The starting design was a 93-residue helical minibinder that laid its third helix across the tyrosine-rich strands of its target, a YwqK family antitoxin from Bacteroidota.

Target sequence: MRQMILLLKFIVLFNFCNAQSDTVFNQKDVNGLRQGYWKVTMTDIKGRTYLYAIEVYKDNKKNGLCFYYYPNGKKQSEISYRNDTLNGLSKYYRSYGVIQYEENFIDGKSHGFKRYYNTSGELAEEQEYTDGAVTGTYNLYSKKQNIIVTSYNINGIENGVRKVYSDNNKKELLKEFDFTNGIRVGARYYKNGKLIKEEKFNYEEELKKDKELQTKSKTVDG

Starting binder: MPRSPRMERLLAEAKSLVARVDAKLNSDFGYNPASQRRARRLKKEYDAIEAEGFPLVDSNPPGIGELMQLLFQIKMLFMDLEHSLRYKKYMRY

Here is the predicted structure of the unmutated complex.
């Protein structure tokens, strides 16, 4: 009875003494497996120790949202894990605190949008992925945050209509390109909202041209 | 503890690659596939070191934290470079 009351007092006092921090770091279970939040330190280029990461573990495996830091203390990345596998949203930051890149994962494969942000933290590009493949919408943005290019891919191969808009306040459609299996088969050109030129291309002829260009590029690059 | 000769080589190569890619961003120069291949080779060597001493942060080979930061910087520089190239590609049309 008295020892149990004394132990309860220490438990209550422990919670009171830790009111500013509800998290206990760097714990291992009875089997020696890492559990919960872990602080990881590293040495910077000047030899100084800094907090590199706060990782979360379940049975020695990363499981949850892990945080990574620059030597200046600013966030470098936030990486979502499930049993050491990328799963969920991952974000990457420039050393001055502005987001640069984000990617979505399901079970280690890209799924959803991969987004790139310019040096001011504004969305500049995005590409949709499905089951690890470049499949879905691509958008390129102007500095004014308007779409200036939109296109579609299936397994990294452009299909459908690429639309190109003016990089100005008018948001004017300038061009459309029709793609079939990566081959441009049509083009439409606009001025002041009016179609001024239209082209159609033979798929087999364009496919032959594309293969010949790839061969020449490979030879010059080799 | 002193850095191994292997670590010194990797750090020097990573620093050289950072400088090269950063210069290409500033010079409005085109994409260089050779620099990308060098970056992938460096990452592969880092992954091998990590596999030998998992978890690497507990073994803490001298210089590993610096190499990790340089590899991250290279990755981020390539994202900026690739964006610049795609923007130019699309805006020429």
């Amino acid at each position: 009875m008295r020892q149990m009351i004394l132990l309860l007092k220490f438990i209550v006092l422990f919670n009171f003494c830790n009111a500013q921090s509800d998290t206990v770091f760097n714990q291992k279970d009875v089997n020696g497996l890492r559990q919960g939040y872990w602080k990881v330190t590293m040495t910077d280029i000047k030899g100084r120790t800094y907090l590199y990461a706060i990782e979360v573990y379940k049975d020695n495996k990363k499981n949850g949202l892990c945080f990574y830091y620059y030597p200046n203390g600013k966030k470098q990345s936030e990486i979502s894990y499930r049993n050491d596998t990328l799963n969920g949203l991952s974000k990457y930051y420039r050393s001055y605190g502005v987001i640069q890149y984000e990617e979505n994962f399901i079970d280690g494969k890209s799924h959803g949008f991969k987004r790139y942000y310019n040096t001011s933290g504004e969305l500049a590009e995005e590409q949709e992925y499905t089951d690890g493949a470049v499949t879905g919408t691509y958008n390129l943005y102007s500095k004014k945050q308007n779409i200036i290019v939109t296109s579609y891919n299936i397994n990294g191969i452009e299909n459908g209509v690429r639309k190109v808009y003016s990089d100005n306040n008018k948001k004017e459609l300038l061009k459309e390109f029709d793609f079939t299996n990566g081959i441009r088969v049509g083009a439409r050109y606009y001025k002041n909202g009016k179609l001024i030129k239209e082209e159609k291309f033979n798929y087999e002829e364009e496919l032959k041209k594309d293969k010949e260009l790839q061969t020449k590029s490979k030879t010059v690059d080799g | 503890m002193p850095r191994s000769p292997r670590m010194e080589r990797l750090l020097a190569e990573a620093k050289s690659l950072v400088a090269r890619v950063d210069a290409k961003l500033n010079s409005d120069f085109g994409y260089n596939p050779a620099s990308q291949r060098r970056a992938r080779r460096l990452k592969k060597e880092y992954d091998a070191i990590e596999a030998e001493g998992f978890p690497l942060v507990d073994s803490n080979p001298p210089g590993i934290g610096e190499l990790m930061q340089l590899l991250f910087q290279i990755k981020m520089l390539f994202m900026d470079l690739e964006h610049s190239l795609r923007y130019k590609k699309y805006m020429r049309y």

Binder residues Met68, Phe72, Met76 and Met79 rested against target tyrosines, Asp80 and Arg86 formed salt bridges, and Tyr87 and Tyr90 lay around target Leu140. All structures and binding outcomes here were computed, not measured.

With isoleucine in place of Val57 and arginine in place of Tyr90, predicted binding went down. Position 57 made no lasting contact either way. Tyr90 had lain against target Tyr138, Leu140, Val149 and Arg162. The arginine gained hydrogen bonds but left Leu140 and brought its positive charge close to Arg162, so repulsion may have contributed. The starting design remained the current lead.

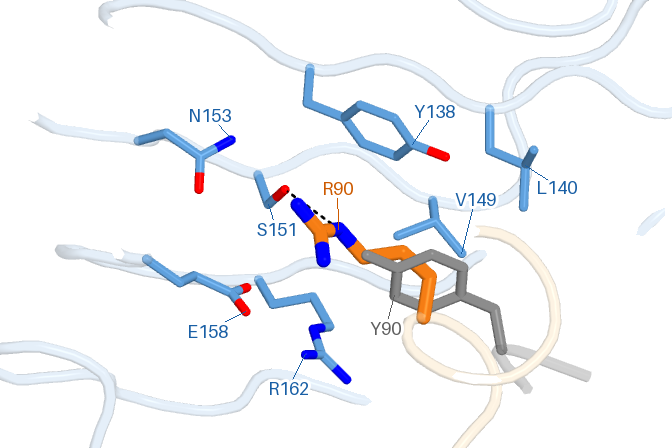
Arginine (orange) in place of binder Tyr90 (gray), with target residues including Tyr138, Leu140 and Arg162 in blue. The close-ups each come from a single predicted structure, whose polar contacts are dashed; the discussion ignores those that don't recur across predictions.

For this binder, aspartate in place of Gln69 was predicted to help binding, and the variant became the current lead. The shorter side chain, on the third helix, still touched target Pro71 but gave up hydrogen bonds to target Tyr50 and Gln76. That hardly explains a gain, though new contacts from binder Arg3 and Asn60 to target Met42, Thr43 and Ile45 suggested a better fit nearby.

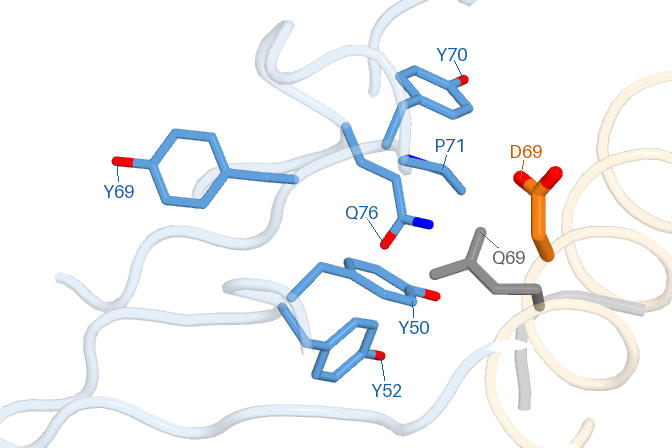
Aspartate in place of binder Gln69, with target Tyr50, Pro71 and Gln76.

Per the model, phenylalanine in place of Met79 probably impaired recognition of the target severely. The ring kept methionine's contacts with target Tyr101 and Tyr116 and added Tyr92 and Gln100, while binder Arg3 left target Ile45. These contacts did not account for so large a loss, and the variant was dropped.

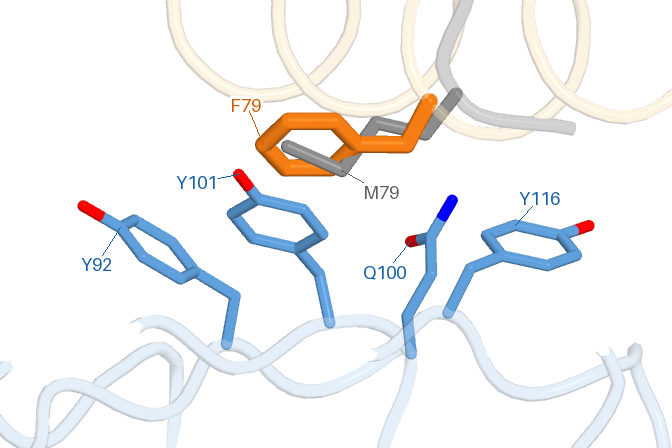
Phenylalanine in place of binder Met79, with target Tyr92, Gln100, Tyr101 and Tyr116.

Compared with the current lead, the variant carrying leucine in place of Pro62, methionine in place of Glu66 and glutamine in place of Arg86 showed a large loss of predicted affinity. The binder shifted, and loop residue 62 moved from target Thr43 to Asp44 and Ile45. Met66 removed a charge repulsion with target Asp44 but lost a hydrogen bond to the Ile45 backbone, and Gln86 lost the salt bridge to target Glu125. No single substitution could be blamed.

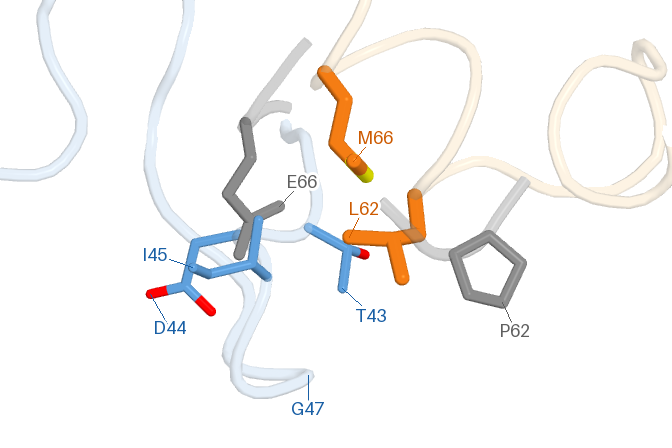
Leucine and methionine in place of binder Pro62 and Glu66, with target Thr43, Asp44 and Ile45.

With asparagine in place of Asp69 and lysine in place of Tyr87, modelled binding fell sharply. Asn69 still touched target Pro71, but without the negative charge. Lys87 kept target Leu140 and lost the tyrosine's contact with Ile148 and hydrogen bond to Asp167. Either the missing acid or the missing ring could have been costly.

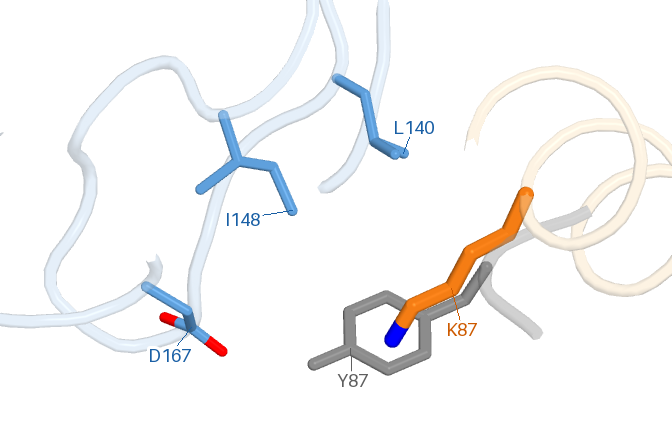
Lysine in place of binder Tyr87, with target Leu140, Ile148 and Asp167.

Histidine in place of Ala39, glutamate in place of Gln73 and phenylalanine in place of Met79 together helped predicted binding, and all were carried forward. Positions 39 and 73 had no persistent target contact before or after, and Phe79 reached the same residues as when tried alone. This time, however, the binder shifted, bringing its Pro33, Met68 and Lys75 against target Ser217, Tyr52 and Tyr92, respectively. The ring's value apparently depended on the accompanying substitutions, perhaps through this new seating.

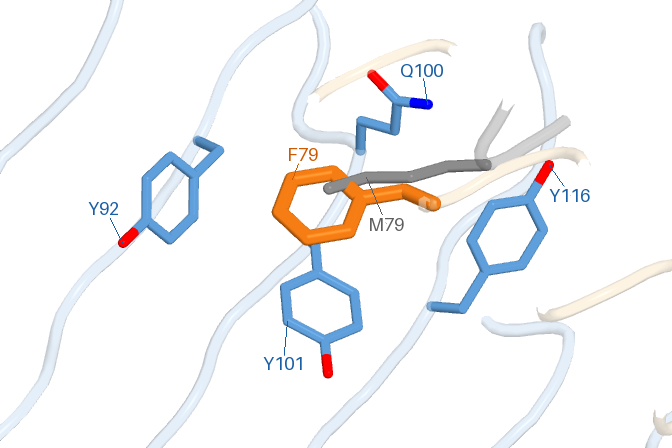
Phenylalanine in place of binder Met79, among target Tyr92, Gln100, Tyr101 and Tyr116.

According to the model, alanine in place of His39, glutamine in place of Asp69 and methionine in place of Phe79 probably weakened recognition greatly. Gln69 regained its hydrogen bond to target Gln76, but Met79 fell short of target Tyr92 and Gln100. Binder Arg37 also lost its salt bridge to target Asp221, and binder Tyr90 its hydrogen bond to target Asn153. Only Glu73 distinguished this variant from the start, so it could not sustain the gains alone.

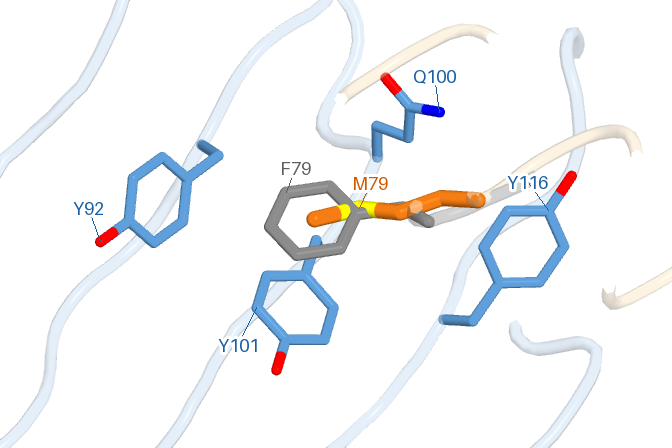
Methionine in place of binder Phe79, with target Tyr92, Gln100, Tyr101 and Tyr116.

Relative to the current lead, the binder with glutamine in place of Arg86 showed essentially no change in computed affinity and was not kept. Glutamine still leaned on target Glu125 without the salt bridge. That charge pair therefore seemed dispensable here, hinting that the earlier loss involving Gln86 owed more to positions 62 and 66, although the background differed.

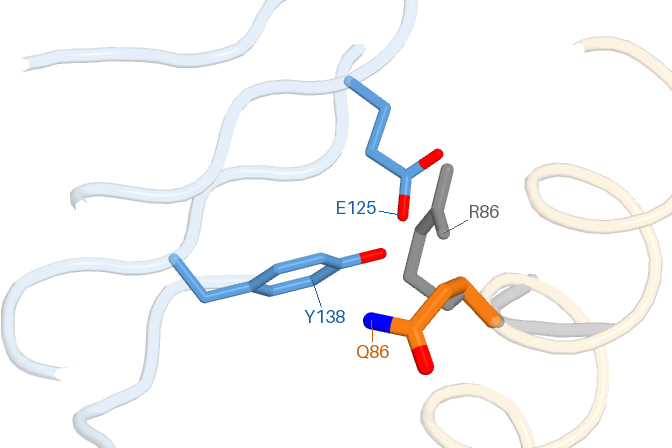
Glutamine in place of binder Arg86, with target Glu125 and Tyr138.

With phenylalanine in place of Lys24 and glutamine in place of Met76, predicted binding went up, giving a new current lead. Position 24, on the first helix, had no regular target contact in either form. Met76 had nestled against target Tyr92, Tyr93, Arg94 and Gln100, whereas the glutamine side chain hydrogen-bonded to target Tyr70, Gln100 and the Tyr93 backbone. Binder Asp69 also gained a hydrogen bond to target Tyr50. The amide plausibly satisfied polar groups that methionine merely covered, though it was never tested alone.

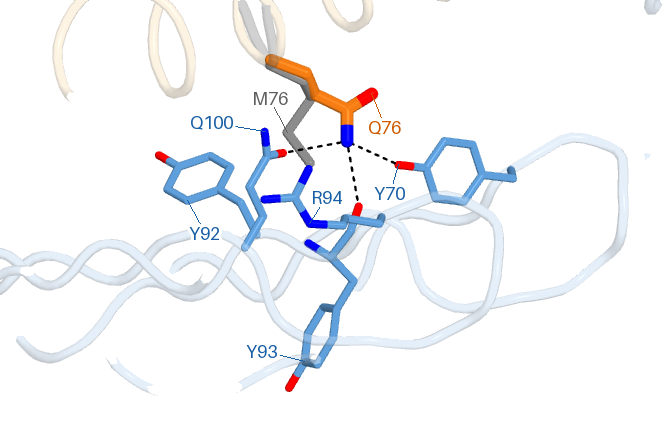
Glutamine in place of binder Met76, with target Tyr70, Tyr93 and Gln100.

For this binder, asparagine in place of Phe54 and alanine in place of Ser84 were predicted to be binding-neutral and were not retained. Phe54, on the second helix, had only grazed target Lys62, and asparagine found no lasting partner. Position 84 had none before or after, so there was probably little to lose.

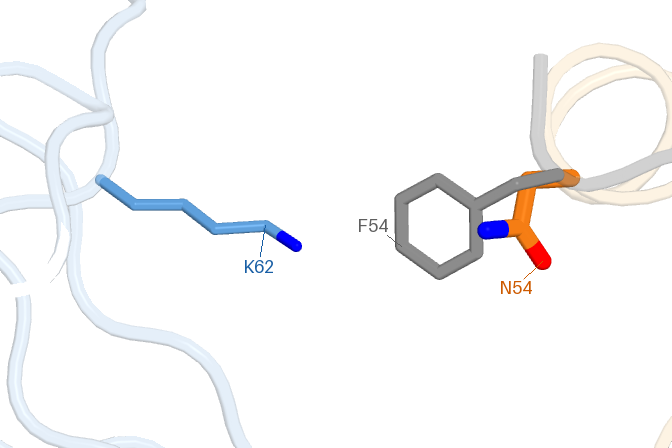
Asparagine in place of binder Phe54, with target Lys62.

Per the model, lysine in place of Arg37 probably left recognition intact, and the current lead stood. From the second helix, lysine preserved the salt bridge to target Asp221 while losing arginine's contact with Ser217, including a hydrogen bond to its backbone. The positive charge seemed sufficient.

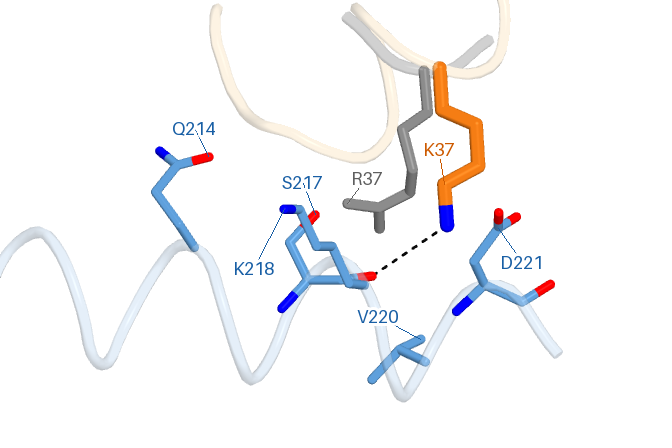
Lysine in place of binder Arg37, with target Ser217 and Asp221.

Against the current lead, the variant with lysine in place of Pro33, tyrosine in place of Arg86 and phenylalanine in place of Tyr93 showed about the same predicted affinity and was set aside. Lys33 kept target Gln214 but lost Leu213 and Ser217, and Tyr86 only brushed target Glu125 and Tyr138. At the binder's tail, Phe93 retained the contacts with target Phe177, Phe179 and Arg184 and its own backbone hydrogen bond to Lys175, suggesting that the hydroxyl was unnecessary.

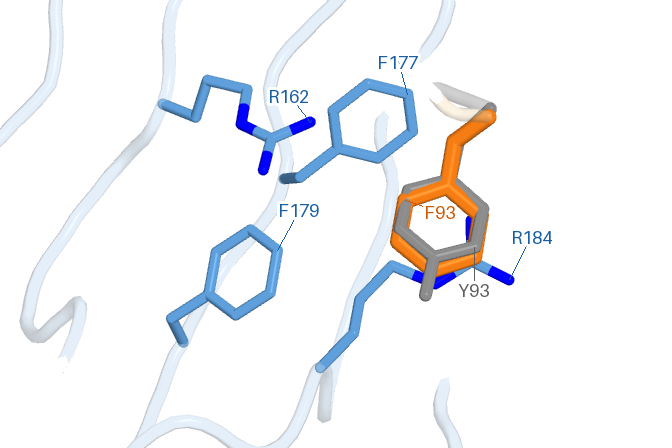
Phenylalanine in place of binder Tyr93, with target Phe177, Phe179 and Arg184.

With asparagine in place of Ala34, modelled binding stayed put, and alanine remained. This second-helix residue had skimmed target Ser217, and asparagine added only a glancing contact with Asp221, as might be expected at the rim of an interface.

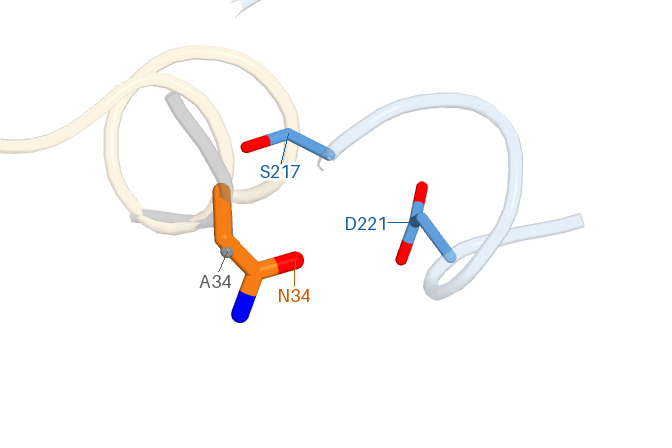
Asparagine in place of binder Ala34, with target Ser217 and Asp221.

Lysine in place of Arg37, tyrosine in place of Phe72 and asparagine in place of Arg86 were together neutral for predicted binding and were not adopted. Tyr72 kept the ring's contacts with target Tyr70, Gln76 and Tyr92 and added hydrogen bonds to the target backbone at Gln76 and Tyr93. Lys37 still paired with target Asp221, and Asn86 hydrogen-bonded to target Glu125. The new bonds may have been offset by the cost of stripping water from a hydroxyl, or by binder Asp69 losing its bond to target Tyr50.

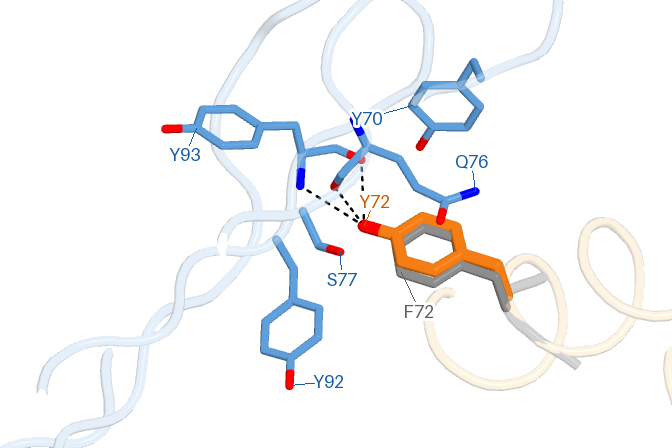
Tyrosine in place of binder Phe72, with target Tyr70, Gln76, Tyr92 and Tyr93.

In the model, alanine in place of Lys75, lysine in place of Phe79 and glutamate in place of Tyr90 probably impaired recognition. Positions 75 and 79 both left target Tyr92, and 79 also left Gln100. Glu90 formed a salt bridge with target Arg162 and touched Leu140 and Val149, but surrendered Tyr138, Ser151, Asn153 and Glu158. The charge pair apparently could not repay the combined losses.

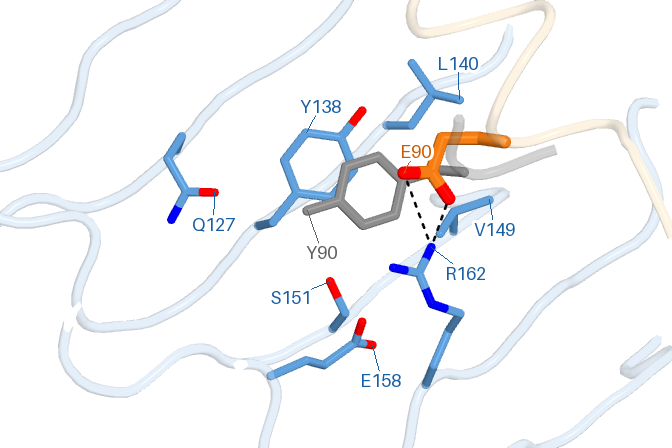
Glutamate in place of binder Tyr90, with target Tyr138, Leu140, Val149 and Arg162.

The best design was therefore the one carrying Phe24, His39, Asp69, Glu73, Gln76 and Phe79. It was predicted to bind far better than the start, with a confidently modelled interface.

Final binder: MPRSPRMERLLAEAKSLVARVDAFLNSDFGYNPASQRRHRRLKKEYDAIEAEGFPLVDSNPPGIGELMDLLFEIKQLFFDLEHSLRYKKYMRY

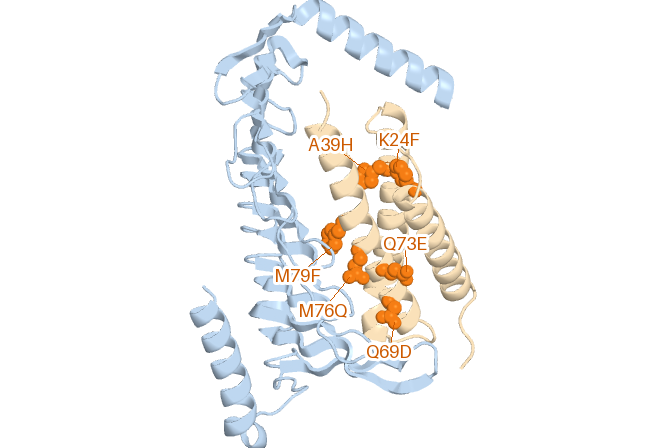
The final complex, with the target pale blue, the binder pale orange and side chains that differ from the start as orange spheres.

The predictions favored a third helix that met the target's tyrosines with both rings and polar groups. On the binder, that meant an aromatic residue at 72, a hydrogen-bonding glutamine at 76 (introduced with Phe24) and aspartate rather than glutamine at 69, the only gain isolated to one substitution. Phenylalanine at 79 was favored only alongside His39 and Glu73. Binder Met68, Asp80 and His83 also carried the interface, Asp80 pairing with target Arg94, but were never varied.

Toward the tail, the predictions favored keeping binder Tyr87 and Tyr90, with either tyrosine or phenylalanine at 93. Arginine or lysine served at 37, opposite target Asp221, and position 86 tolerated several side chains. The changes to avoid, each seen only in combination, were charged residues in place of the rings at 79, 87 and 90, and hydrophobic replacements for Pro62 and Glu66.